One glutamate stands out on the surface this binder has to recognize: a charged side chain on a helix, with leucine and phenylalanine for close neighbors. It belongs to a nitrate reductase molybdenum cofactor assembly chaperone from Bacilli, and the sequence used here may be only one domain of that protein.

Target sequence: MIDFEQLARQKVGFVYLARLIDYPDEALQSADFLAEFEAKYPDTPQKPDLLAFLKQQRVKPLTALQQEYASLFDLNKRFTLYLSYYRYEDSRERGSLLAKLKMLFEMFGVSLASNELSDYLPLLLEFLAFSEWENDDRRQDLELVFQVIEDGTYHILQNIREYENEPYLNLIRLIRNEVQNCLVKKEEI

The glutamate is Glu126. Around it lie Leu123, Phe127 and Phe130, with Phe105 nearby. A second patch, on other helices, mixes greasy Val15, Tyr16 and Phe33 with charged Arg19, Glu36 and Lys40. A loop running from Gly109 to Ser114 offers small side chains and exposed backbone. A binder for this site therefore has to satisfy grease and charge side by side.

The binder is a nanobody, a single antibody domain that reaches its target mainly through three loops, CDR1 to CDR3. Its residues are numbered straight along the chain.

Starting binder sequence: DVQLVESGGGLVNPGGSLRLSCAASGRTFSKLSMGWFRQAPGKEREFVVAIFGNGITNDAVSLEGRFTISRDNAKNTVYLQINSLRPEDTAVYYCASARKPSLLLPRKPSGYDYWGQGTLVTVSS

Predicted structure:
Amino acid sequence: MIDFEQLARQKVGFVYLARLIDYPDEALQSADFLAEFEAKYPDTPQKPDLLAFLKQQRVKPLTALQQEYASLFDLNKRFTLYLSYYRYEDSRERGSLLAKLKMLFEMFGVSLASNELSDYLPLLLEFLAFSEWENDDRRQDLELVFQVIEDGTYHILQNIREYENEPYLNLIRLIRNEVQNCLVKKEEI
Amino acid sequence: DVQLVESGGGLVNPGGSLRLSCAASGRTFSKLSMGWFRQAPGKEREFVVAIFGNGITNDAVSLEGRFTISRDNAKNTVYLQINSLRPEDTAVYYCASARKPSLLLPRKPSGYDYWGQGTLVTVSS
């Protein structure tokens, strides 16, 4: 069950998480981005480790960082960021899910460019940041996005094994934790 | 520093047309999502139209296709063509840009990082 008060507080954070897990560019490594992250990212338990990740990655040569990204996420189905792949592969069921996600985005005031699949993790995080749910009786439908992220990141982390020191895979763990923090905790009731 | 400067606003008759310009400086905007918003007196800033870095556009359905965005990457400039102007189109028009290429095109102002000062469009009644 979604904690919508916590989701509202984390919306700005989802913009930054999307930028961190997307293909790296020069903007990621800029002093301006670091300063903006420190000032605007919400004070969550994961923030110190997210900041450490950014500081670690921003000092690498950009081409080396891009090769690291591609070898983990683009060339290896084991860690794909197209999160419904782990459960459905290239099935008809996956096609139905991708279409349902795209319709969900439109319902909540967000449009997807036609050349990207709707289960891409950076894109799902951007949706959590930009979705217009605050006064919408249908907002429980956002649970679909949470389920896709939870399931996909679970499978990524089960495949991690000897890759514990990979910064991007640790980032996946941090993202999963930030998303879980937007769910109602049993002990708080 | 990034700057967005709108121009081309003014007084127009109902049914007329107007072309607004948004000149960008401080960085290249050719791959960034750019948008136009407007704010009528006493109302909140509302989405008009936006363009992805790849050239795909999205406009507010309520505006019935009367607003067209285009981009000239050589001039680092975005345009808003407004046709069939109505008195309710009277507003300050704002140009906005994302800091980084976005995978989604948000319709809320919070999805955009840089803003111009606005240009006033007045449609006589």
């Amino acid at each position: 069950m979604i904690d919508f008060e916590q989701l509202a507080r984390q919306k700005v954070g989802f913009v930054y998480l999307a930028r961190l897990i997307d293909y790296p560019d020069e903007a990621l490594q800029s002093a301006d981005f670091l300063a903006e992250f420190e000032a605007k990212y919400p004070d969550t338990p994961q923030k110190p480790d997210l900041l450490a990740f950014l500081k670690q990655q921003r000092v690498k040569p950009l081409t080396a960082l891009q090769q690291e990204y591609a070898s983990l996420f683009d060339l290896n189905k084991r860690f794909t960021l197209y999160l419904s792949y782990y459960r459905y592969e290239d099935s008809r069921e996956r096609g139905s899910l991708l279409a349902k996600l795209k319709m969900l985005f439109e319902m909540f005031g967000v449009s997807l460019a036609s050349n990207e699949l709707s289960d891409y993790l950076p894109l799902l995080l951007e949706f959590l940041a930009f979705s217009e749910w605050e006064n919408d009786d249908r907002r429980q439908d956002l649970e679909l996005v949470f389920q896709v992220i939870e399931d996909g990141t679970y499978h990524i982390l089960q495949n991690i094994r000897e890759y514990e020191n990979e910064p991007y895979l640790n980032l996946i763990r941090l993202i999963r934790n930030e998303v879980q923090n937007c769910l109602v905790k049993k002990e708080e009731i | 520093d990034v700057q967005l400067v709108e121009s081309g606003g003014g007084l127009v008759n109902p049914g007329g047309s107007l072309r607004l310009s948004c000149a960008a400086s401080g960085r290249t905007f050719s791959k960034l999502s750019m948008g136009w918003f407007r704010q009528a007196p006493g109302k909140e800033r509302e989405f008009v139209v936006a363009i992805f870095g790849n050239g795909i556009t999205n406009d507010a359905v309520s505006l019935e296709g009367r607003f067209t965005i285009s981009r000239d990457n050589a001039k680092n400039t975005v345009y808003l063509q407004i046709n069939s102007l109505r008195p309710e189109d009277t507003a300050v028009y704002y140009c906005a840009s994302a800091r980084k290429p976005s995978l989604l095109l948000p319709r809320k102002p919070s999805g955009y990082d840089y803003w111009g000062q606005g240009t006033l469009v007045t449609v006589s009644s």

Every structure and every change in binding described here is computed, not measured. Whether any of these designs binds in reality is unknown. The starting design has no pose the model can trust, so its contacts can't be read at first. Mutations are tried one at a time, each on the best design so far.

The first design changes Pro106 to Ala, in CDR3. Its predicted affinity is lower than the starting design's, so Pro106 stays. Neither version has a reliable pose, which means no contact can be blamed. Alanine is smaller than proline and leaves the backbone freer to move, and that may matter in a long loop, but the model doesn't show it.

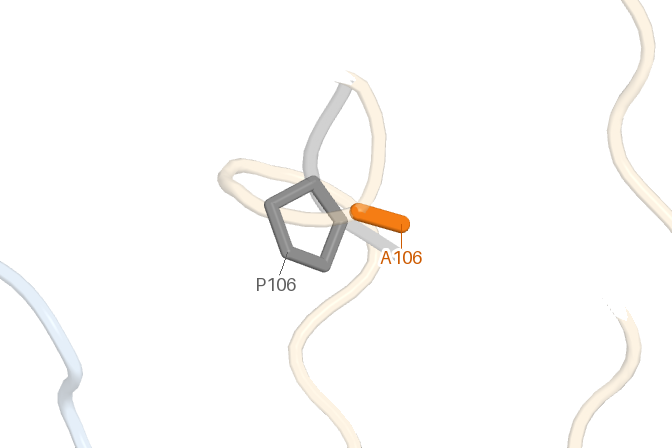
Close-up of Pro106 to Ala, with the old side chain in gray and the new one in orange, the old binder laid onto the new pose; no target residue is close enough to be drawn. In every panel, a dashed line is a polar contact in that particular model; only those that persist from model to model count as bonds in the text.

Next comes Asn54 to Phe, in CDR2. Following this mutation, the complex is predicted to bind better, and Phe54 is carried forward. The old contacts of Asn54 are unknown, because the parent has no trustworthy pose. In the new model, Phe54 itself has no lasting contact with the target. The gain is plain in the prediction but unexplained by the interface, so it would be a mistake to credit Phe54 with a greasy pocket of its own.

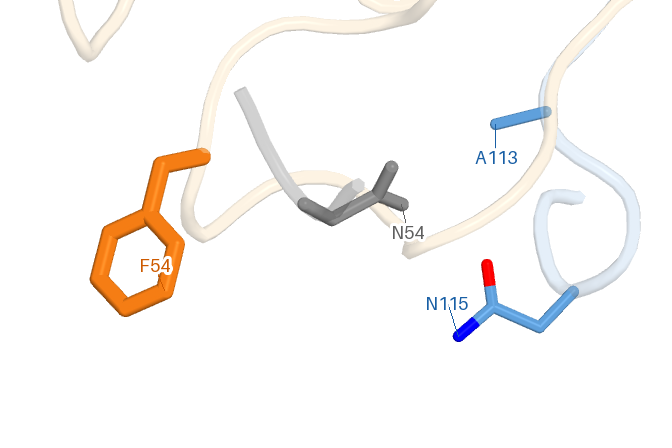
Close-up of Asn54 to Phe, with target residues Ala113 and Asn115.

Also in CDR2, Asp59 mutates to Tyr. The binder is now predicted to bind the target far less readily, and Asp59 is kept. In the best design so far, Asp59 hydrogen-bonds to the target's Ser114. With Tyr59, the model no longer settles on a dependable pose. A likely reason is that tyrosine replaces a small, charged hydrogen-bonding group with a bulky ring, which suits a small serine poorly.

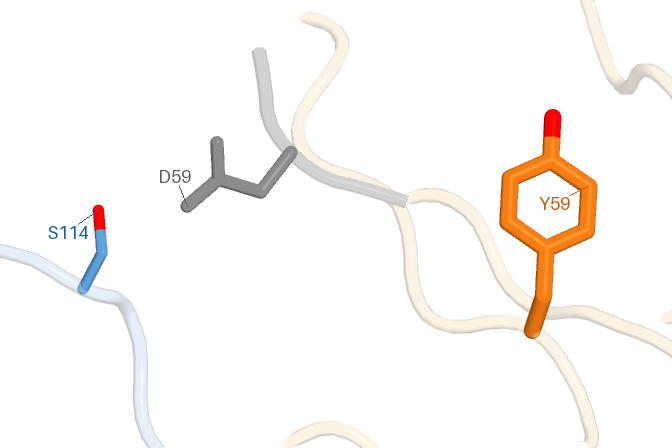
Close-up of Asp59 to Tyr, the variant laid onto the earlier design's pose, with target residue Ser114.

Back in CDR3, the next design carries Leu105 to Tyr. Predicted affinity drops sharply against the best design so far, and Leu105 remains. Before the mutation, the backbone of Leu105 hydrogen-bonds with the backbone of the target's Ser111. Afterward there is no reliable pose in which to look for that bond. Tyrosine has the same backbone, so the trouble probably comes from its larger side chain, which may not fit where the loop runs close to the target.

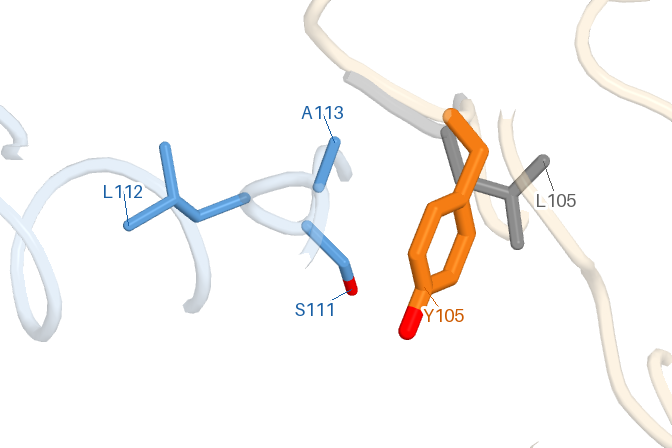
Close-up of Leu105 to Tyr, with target residues Ser111, Leu112 and Ala113.

Lys100 to Phe is the next mutation, near the start of CDR3. Following it, the complex shows much improved predicted binding, and Phe100 is carried forward. Lys100 lies against the target's Arg19 and Phe33; Phe100 lies against Tyr16 and Phe33. The swap plausibly helps because an aromatic ring suits two aromatic neighbors, while lysine brings a positive charge close to Arg19. Other contacts change too: Leu103 now touches Pro122 and Glu126, and the Arg107 side chain hydrogen-bonds to the backbone of Val110, while Ser102 loses its hydrogen bond to Glu126.

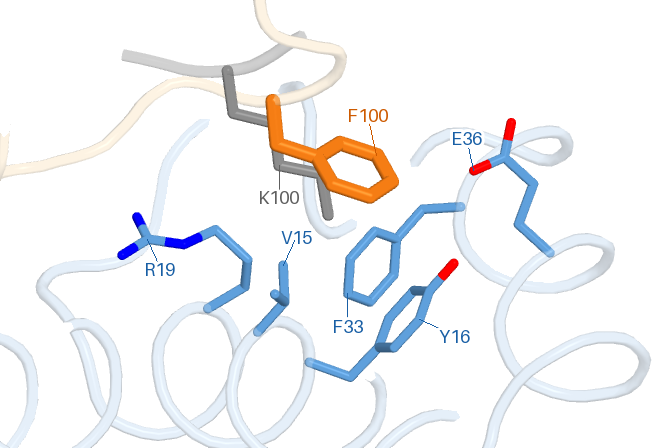
Close-up of Lys100 to Phe, with target residues Val15, Tyr16, Arg19, Phe33 and Glu36.

Two positions along, Ser102 mutates to Pro. This binder is predicted to bind less readily than the best design so far, and Ser102 stays. Serine rests against the target's Phe130, and so does proline. With the same contact before and after, the interface doesn't explain the loss. Proline does give up serine's hydroxyl, but in this parent that hydroxyl has no listed hydrogen bond to lose.

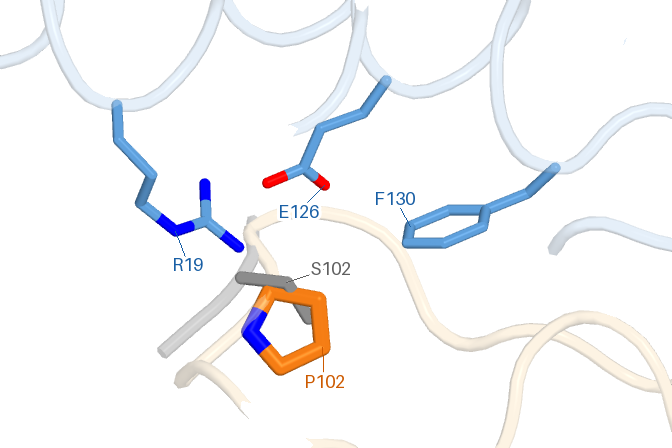
Close-up of Ser102 to Pro, with target residues Arg19, Glu126 and Phe130.

The same position now takes a different side chain, Ser102 to Asn. Predicted affinity improves on the best design so far, and Asn102 is carried forward. Serine touches only Phe130 here. Asparagine keeps that contact, also lies against Glu126, and hydrogen-bonds to Arg19. Its longer, polar amide probably reaches partners that serine can't, without adding a charge between an arginine and a glutamate.

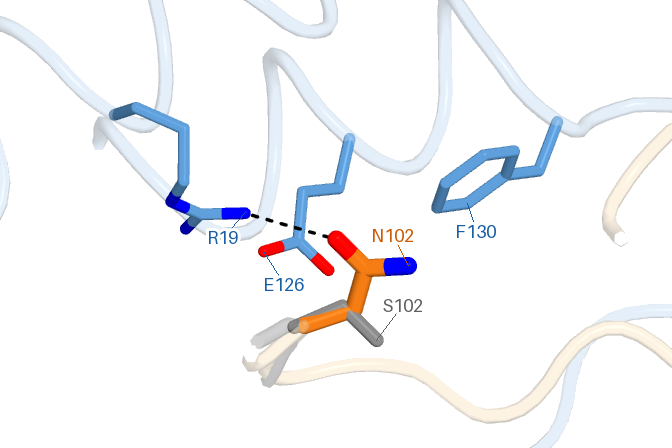
Close-up of Ser102 to Asn, with target residues Arg19, Glu126 and Phe130.

Leu105 is tested again, this time as Leu105 to Phe. Following the mutation, the complex shows badly impaired predicted binding, and Leu105 is retained. The binder takes up a different pose, the backbone bond with Ser111 is gone, and Phe105 finds no lasting partner on the target. Phenylalanine lacks tyrosine's hydroxyl, yet both fail in the model, so the shared ring and its bulk are the likelier problem.

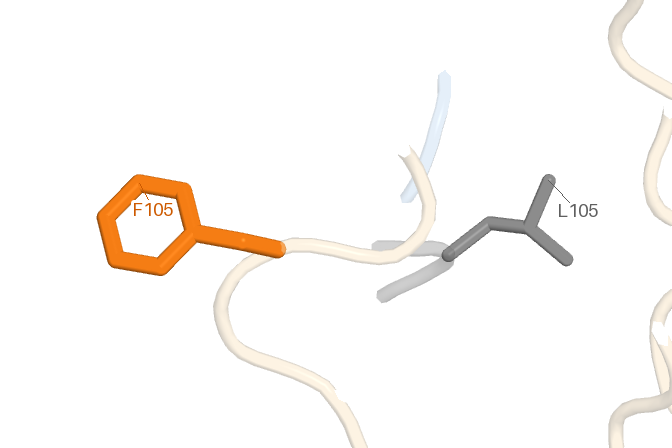
Close-up of Leu105 to Phe, the old binder laid onto the new pose; no target residue is close enough to be drawn.

Pro101 to Asp follows, between Phe100 and Asn102. The binder is predicted to hold the target far less readily, and Pro101 stays. Proline makes only slight contact with Arg19 and Asp25. In the altered pose, Asp101 lies against Lys40, a suitable partner by charge, but it also sits near Glu36, which carries the same negative charge. That repulsion may be part of the cost of placing an acid in this mixed patch.

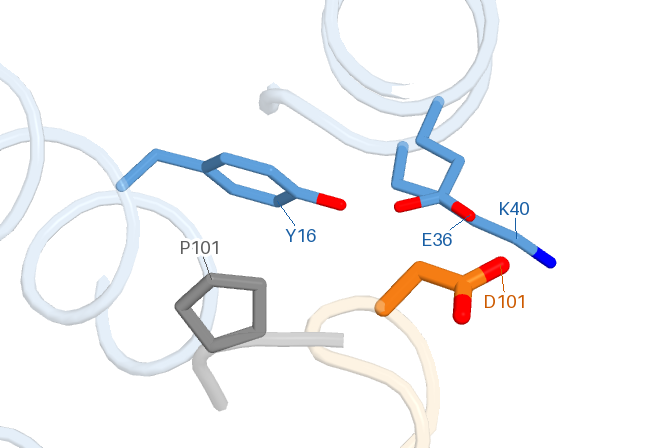
Close-up of Pro101 to Asp, the old binder laid onto the new pose, with target residues Tyr16, Glu36 and Lys40.

The next design carries Leu104 to Arg, in the middle of CDR3. Its predicted affinity is far below that of the best design so far, so Leu104 stays. Leu104 nestles among Phe105, Val110, Leu112, Leu123, Glu126 and Phe127, and its backbone hydrogen-bonds to Glu126. Arg104 touches only Val12 in a shifted pose. Asp59 loses its hydrogen bonds to Ser114, and Phe100 loses Val15. The simplest inference is that a long, charged side chain is poorly suited to a mostly greasy pocket, even one with a glutamate at hand.

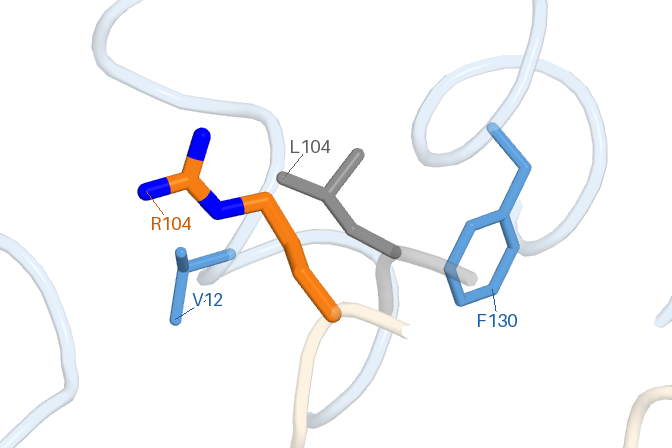
Close-up of Leu104 to Arg, the old binder laid onto the new pose, with target residues Val12 and Phe130.

At the start of this stretch of CDR3, Arg99 mutates to Phe. Following the mutation, the complex shows weaker predicted binding, and Arg99 is kept. Arg99 forms a salt bridge with the target's Glu36, though the like-charged Lys40 is also close. Phe99 has no lasting contact, and the pose is different. An uncharged ring can't replace the salt bridge, which probably accounts for some of the loss.

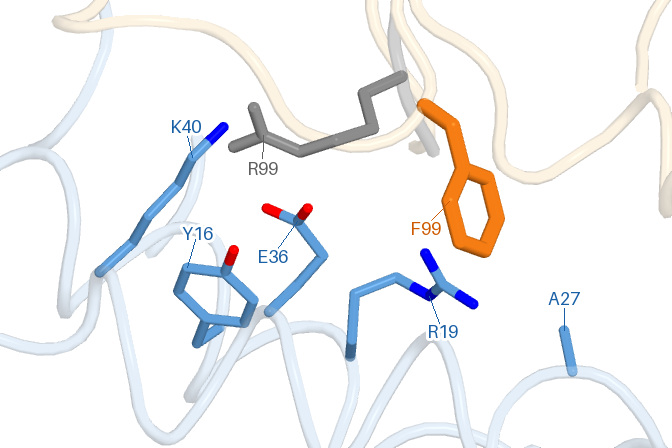
Close-up of Arg99 to Phe, with target residues Tyr16, Arg19, Ala27, Glu36 and Lys40.

Pro106 returns, now as Pro106 to Ile. The binder is predicted to bind much less readily than the best design so far, and Pro106 remains. Both proline and isoleucine lie against Phe130, but the overall pose differs. Greasy contact alone is evidently not enough in the model. Proline's stiff backbone may help to hold the loop in shape, which would also fit the loss seen with alanine.

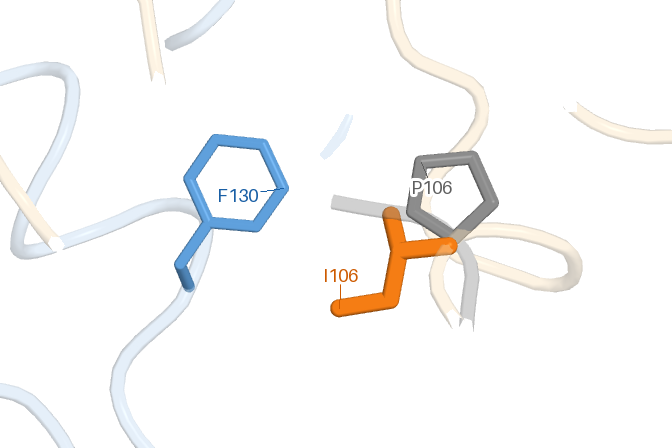
Close-up of Pro106 to Ile, the old binder laid onto the new pose, with target residue Phe130.

Toward the end of CDR3, Ser110 mutates to Trp. Predicted affinity falls below that of the best design so far, and Ser110 stays. Neither serine nor tryptophan has a lasting contact with the target. The pose shifts, however, and Asn102 loses its hydrogen bond to Arg19. The large ring may disturb the loop from a distance, though the contacts don't show how.

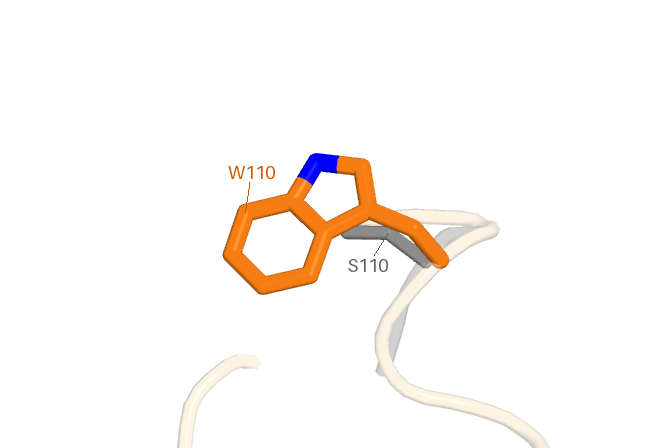
Close-up of Ser110 to Trp, the old binder laid onto the new pose; no target residue is close enough to be drawn.

Leu104 to Ile is a gentler test of the central pocket, since the two side chains are the same size. Following it, the complex still shows impaired predicted binding, and Leu104 is retained. Ile104 keeps Val110, Leu123, Glu126 and the backbone bond to Glu126, and it gains Phe130, but it loses Phe105, Leu112 and Phe127. Elsewhere, Val61 gains contact with Ser111 and the Pro101 backbone hydrogen-bonds to Arg19, while Asn102 gives up its own bond to Arg19. Isoleucine's different branching probably fills the pocket less well.

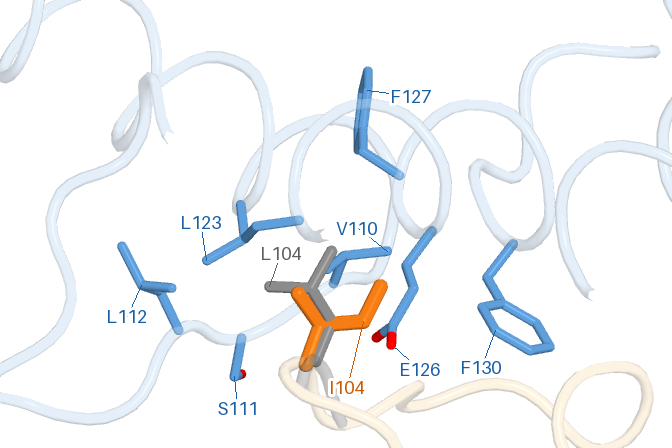
Close-up of Leu104 to Ile, with target residues Val110, Ser111, Leu112, Leu123, Glu126, Phe127 and Phe130.

The next mutation is Arg99 to Leu. The binder is predicted to bind the target less readily, and Arg99 stays. As with phenylalanine, the salt bridge to Glu36 disappears, the new side chain finds no lasting partner, and the pose is different. Leucine has no ring, so aromatic bulk can't be the common fault; the missing positive charge can.

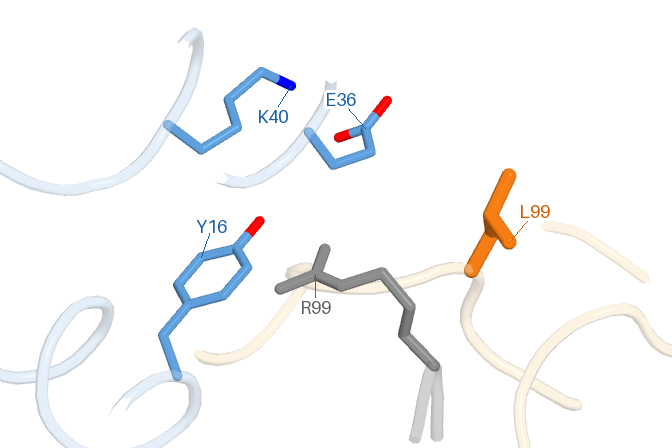
Close-up of Arg99 to Leu, with target residues Tyr16, Glu36 and Lys40.

Phe100 to Tyr adds a single hydroxyl. Predicted affinity falls far below that of the best design so far, and Phe100 remains. Phe100 lies against Val15, Tyr16, Arg19 and Phe33; Tyr100 keeps only Val15. The pose shifts, and the hydrogen bonds from Asp59 to Ser114 and from Asn102 to Arg19 are lost. The added polar group probably sits badly in this largely greasy spot.

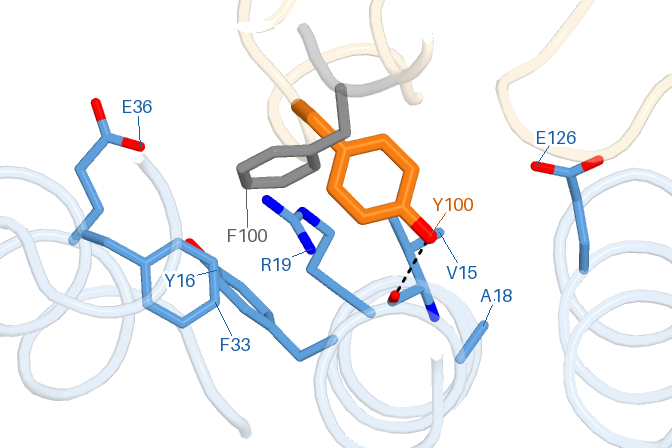
Close-up of Phe100 to Tyr, with target residues Val15, Tyr16, Ala18, Arg19, Phe33, Glu36 and Glu126.

Leu104 is tried once more, as Leu104 to Phe. Following the mutation, the complex shows severely impaired predicted binding, and Leu104 is kept. In a different pose, Phe104 touches Val12 instead of the pocket around Phe105 and Phe127, and the backbone bond to Glu126 is gone. Phenylalanine is greasy enough, so its size is the likely obstacle.

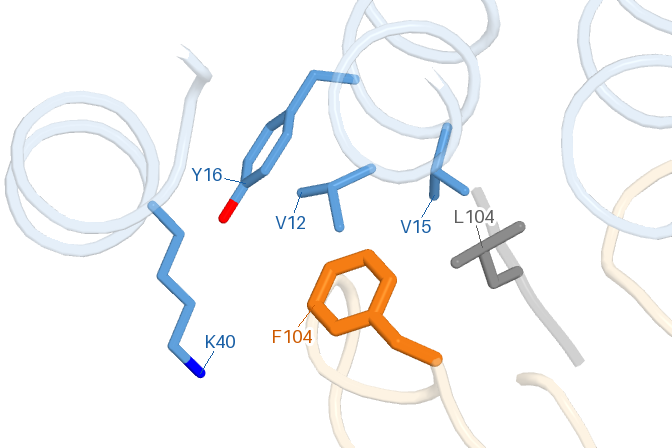
Close-up of Leu104 to Phe, the old binder laid onto the new pose, with target residues Val12, Val15, Tyr16 and Lys40.

Arg99 to Lys preserves the positive charge. The binder is predicted to bind about as well as before; with no clear gain, Arg99 stays in the best design so far. Lys99 keeps the salt bridge with Glu36 and the same uneasy closeness to Lys40. Phe100 trades Val15 for Glu36, Val61 gains Ser111, and the Pro101 backbone gains a bond to Arg19, while Asn102 loses its contacts with Arg19 and Glu126. Keeping the charge seems to be what matters most here.

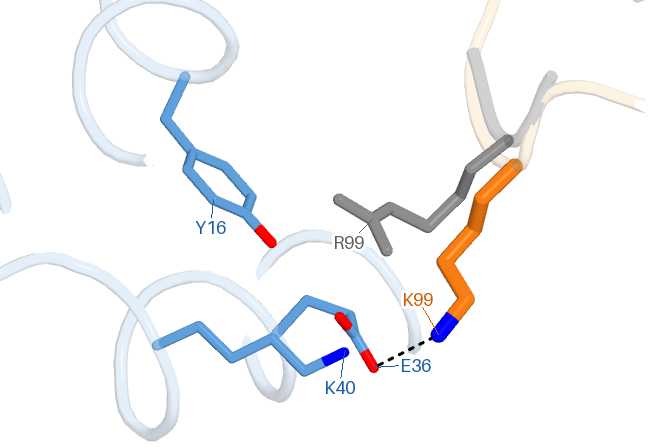
Close-up of Arg99 to Lys, with target residues Tyr16, Glu36 and Lys40.

With every mutation now tried, the best design overall is the one carrying Phe54, Phe100 and Asn102. It is predicted to bind far better than the starting design, and its modeled interface is one the model trusts.

Final binder sequence: DVQLVESGGGLVNPGGSLRLSCAASGRTFSKLSMGWFRQAPGKEREFVVAIFGFGITNDAVSLEGRFTISRDNAKNTVYLQINSLRPEDTAVYYCASARFPNLLLPRKPSGYDYWGQGTLVTVSS

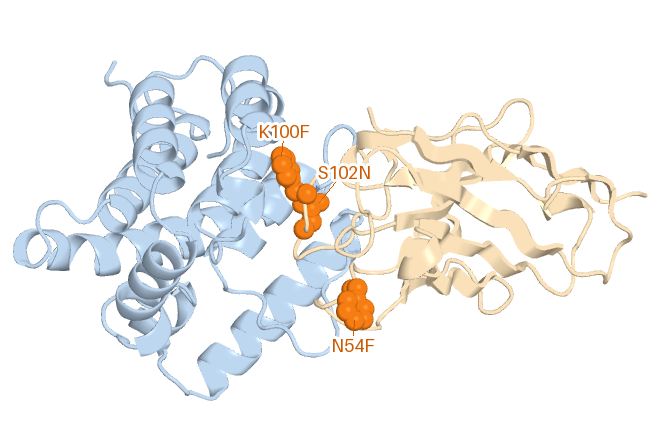
The whole final complex, with the target in pale blue, the binder in pale orange, and the side chains that differ from the start as orange spheres.

What does this target want from a binder? The predictions favor a CDR3 that carries most of the interface. At its center, position 104 wants leucine: arginine, phenylalanine and even isoleucine all lose. Position 100 wants phenylalanine against Tyr16 and Phe33, without tyrosine's hydroxyl or lysine's charge. Position 99 wants a positive charge for Glu36, from arginine or lysine, and not a greasy replacement. Position 102 favors asparagine, which can serve Arg19, Glu126 and Phe130 together.

Some positions seem to matter for fit or loop shape. Leucine is preferred to either aromatic ring at 105, and proline to alanine or isoleucine at 106. An acid at 101 and a tryptophan at 110 are best avoided. In CDR2, Asp59 should stay to bond with Ser114; tyrosine is a poor substitute. Phe54 helps in the prediction, but for no visible reason, so it is a weaker guide to other designs.

The final model also shows contacts that no mutation has tested: Phe52 against Leu112 and Ala113, Leu103 against Tyr120, Pro122 and Leu123, and Arg107 in a salt bridge with Glu106. They are reasonable to preserve, but their importance remains open. Overall, the predictions favor well-fitted greasy side chains in the pockets, charge only where an opposite charge awaits it, and caution with bulk along the loop.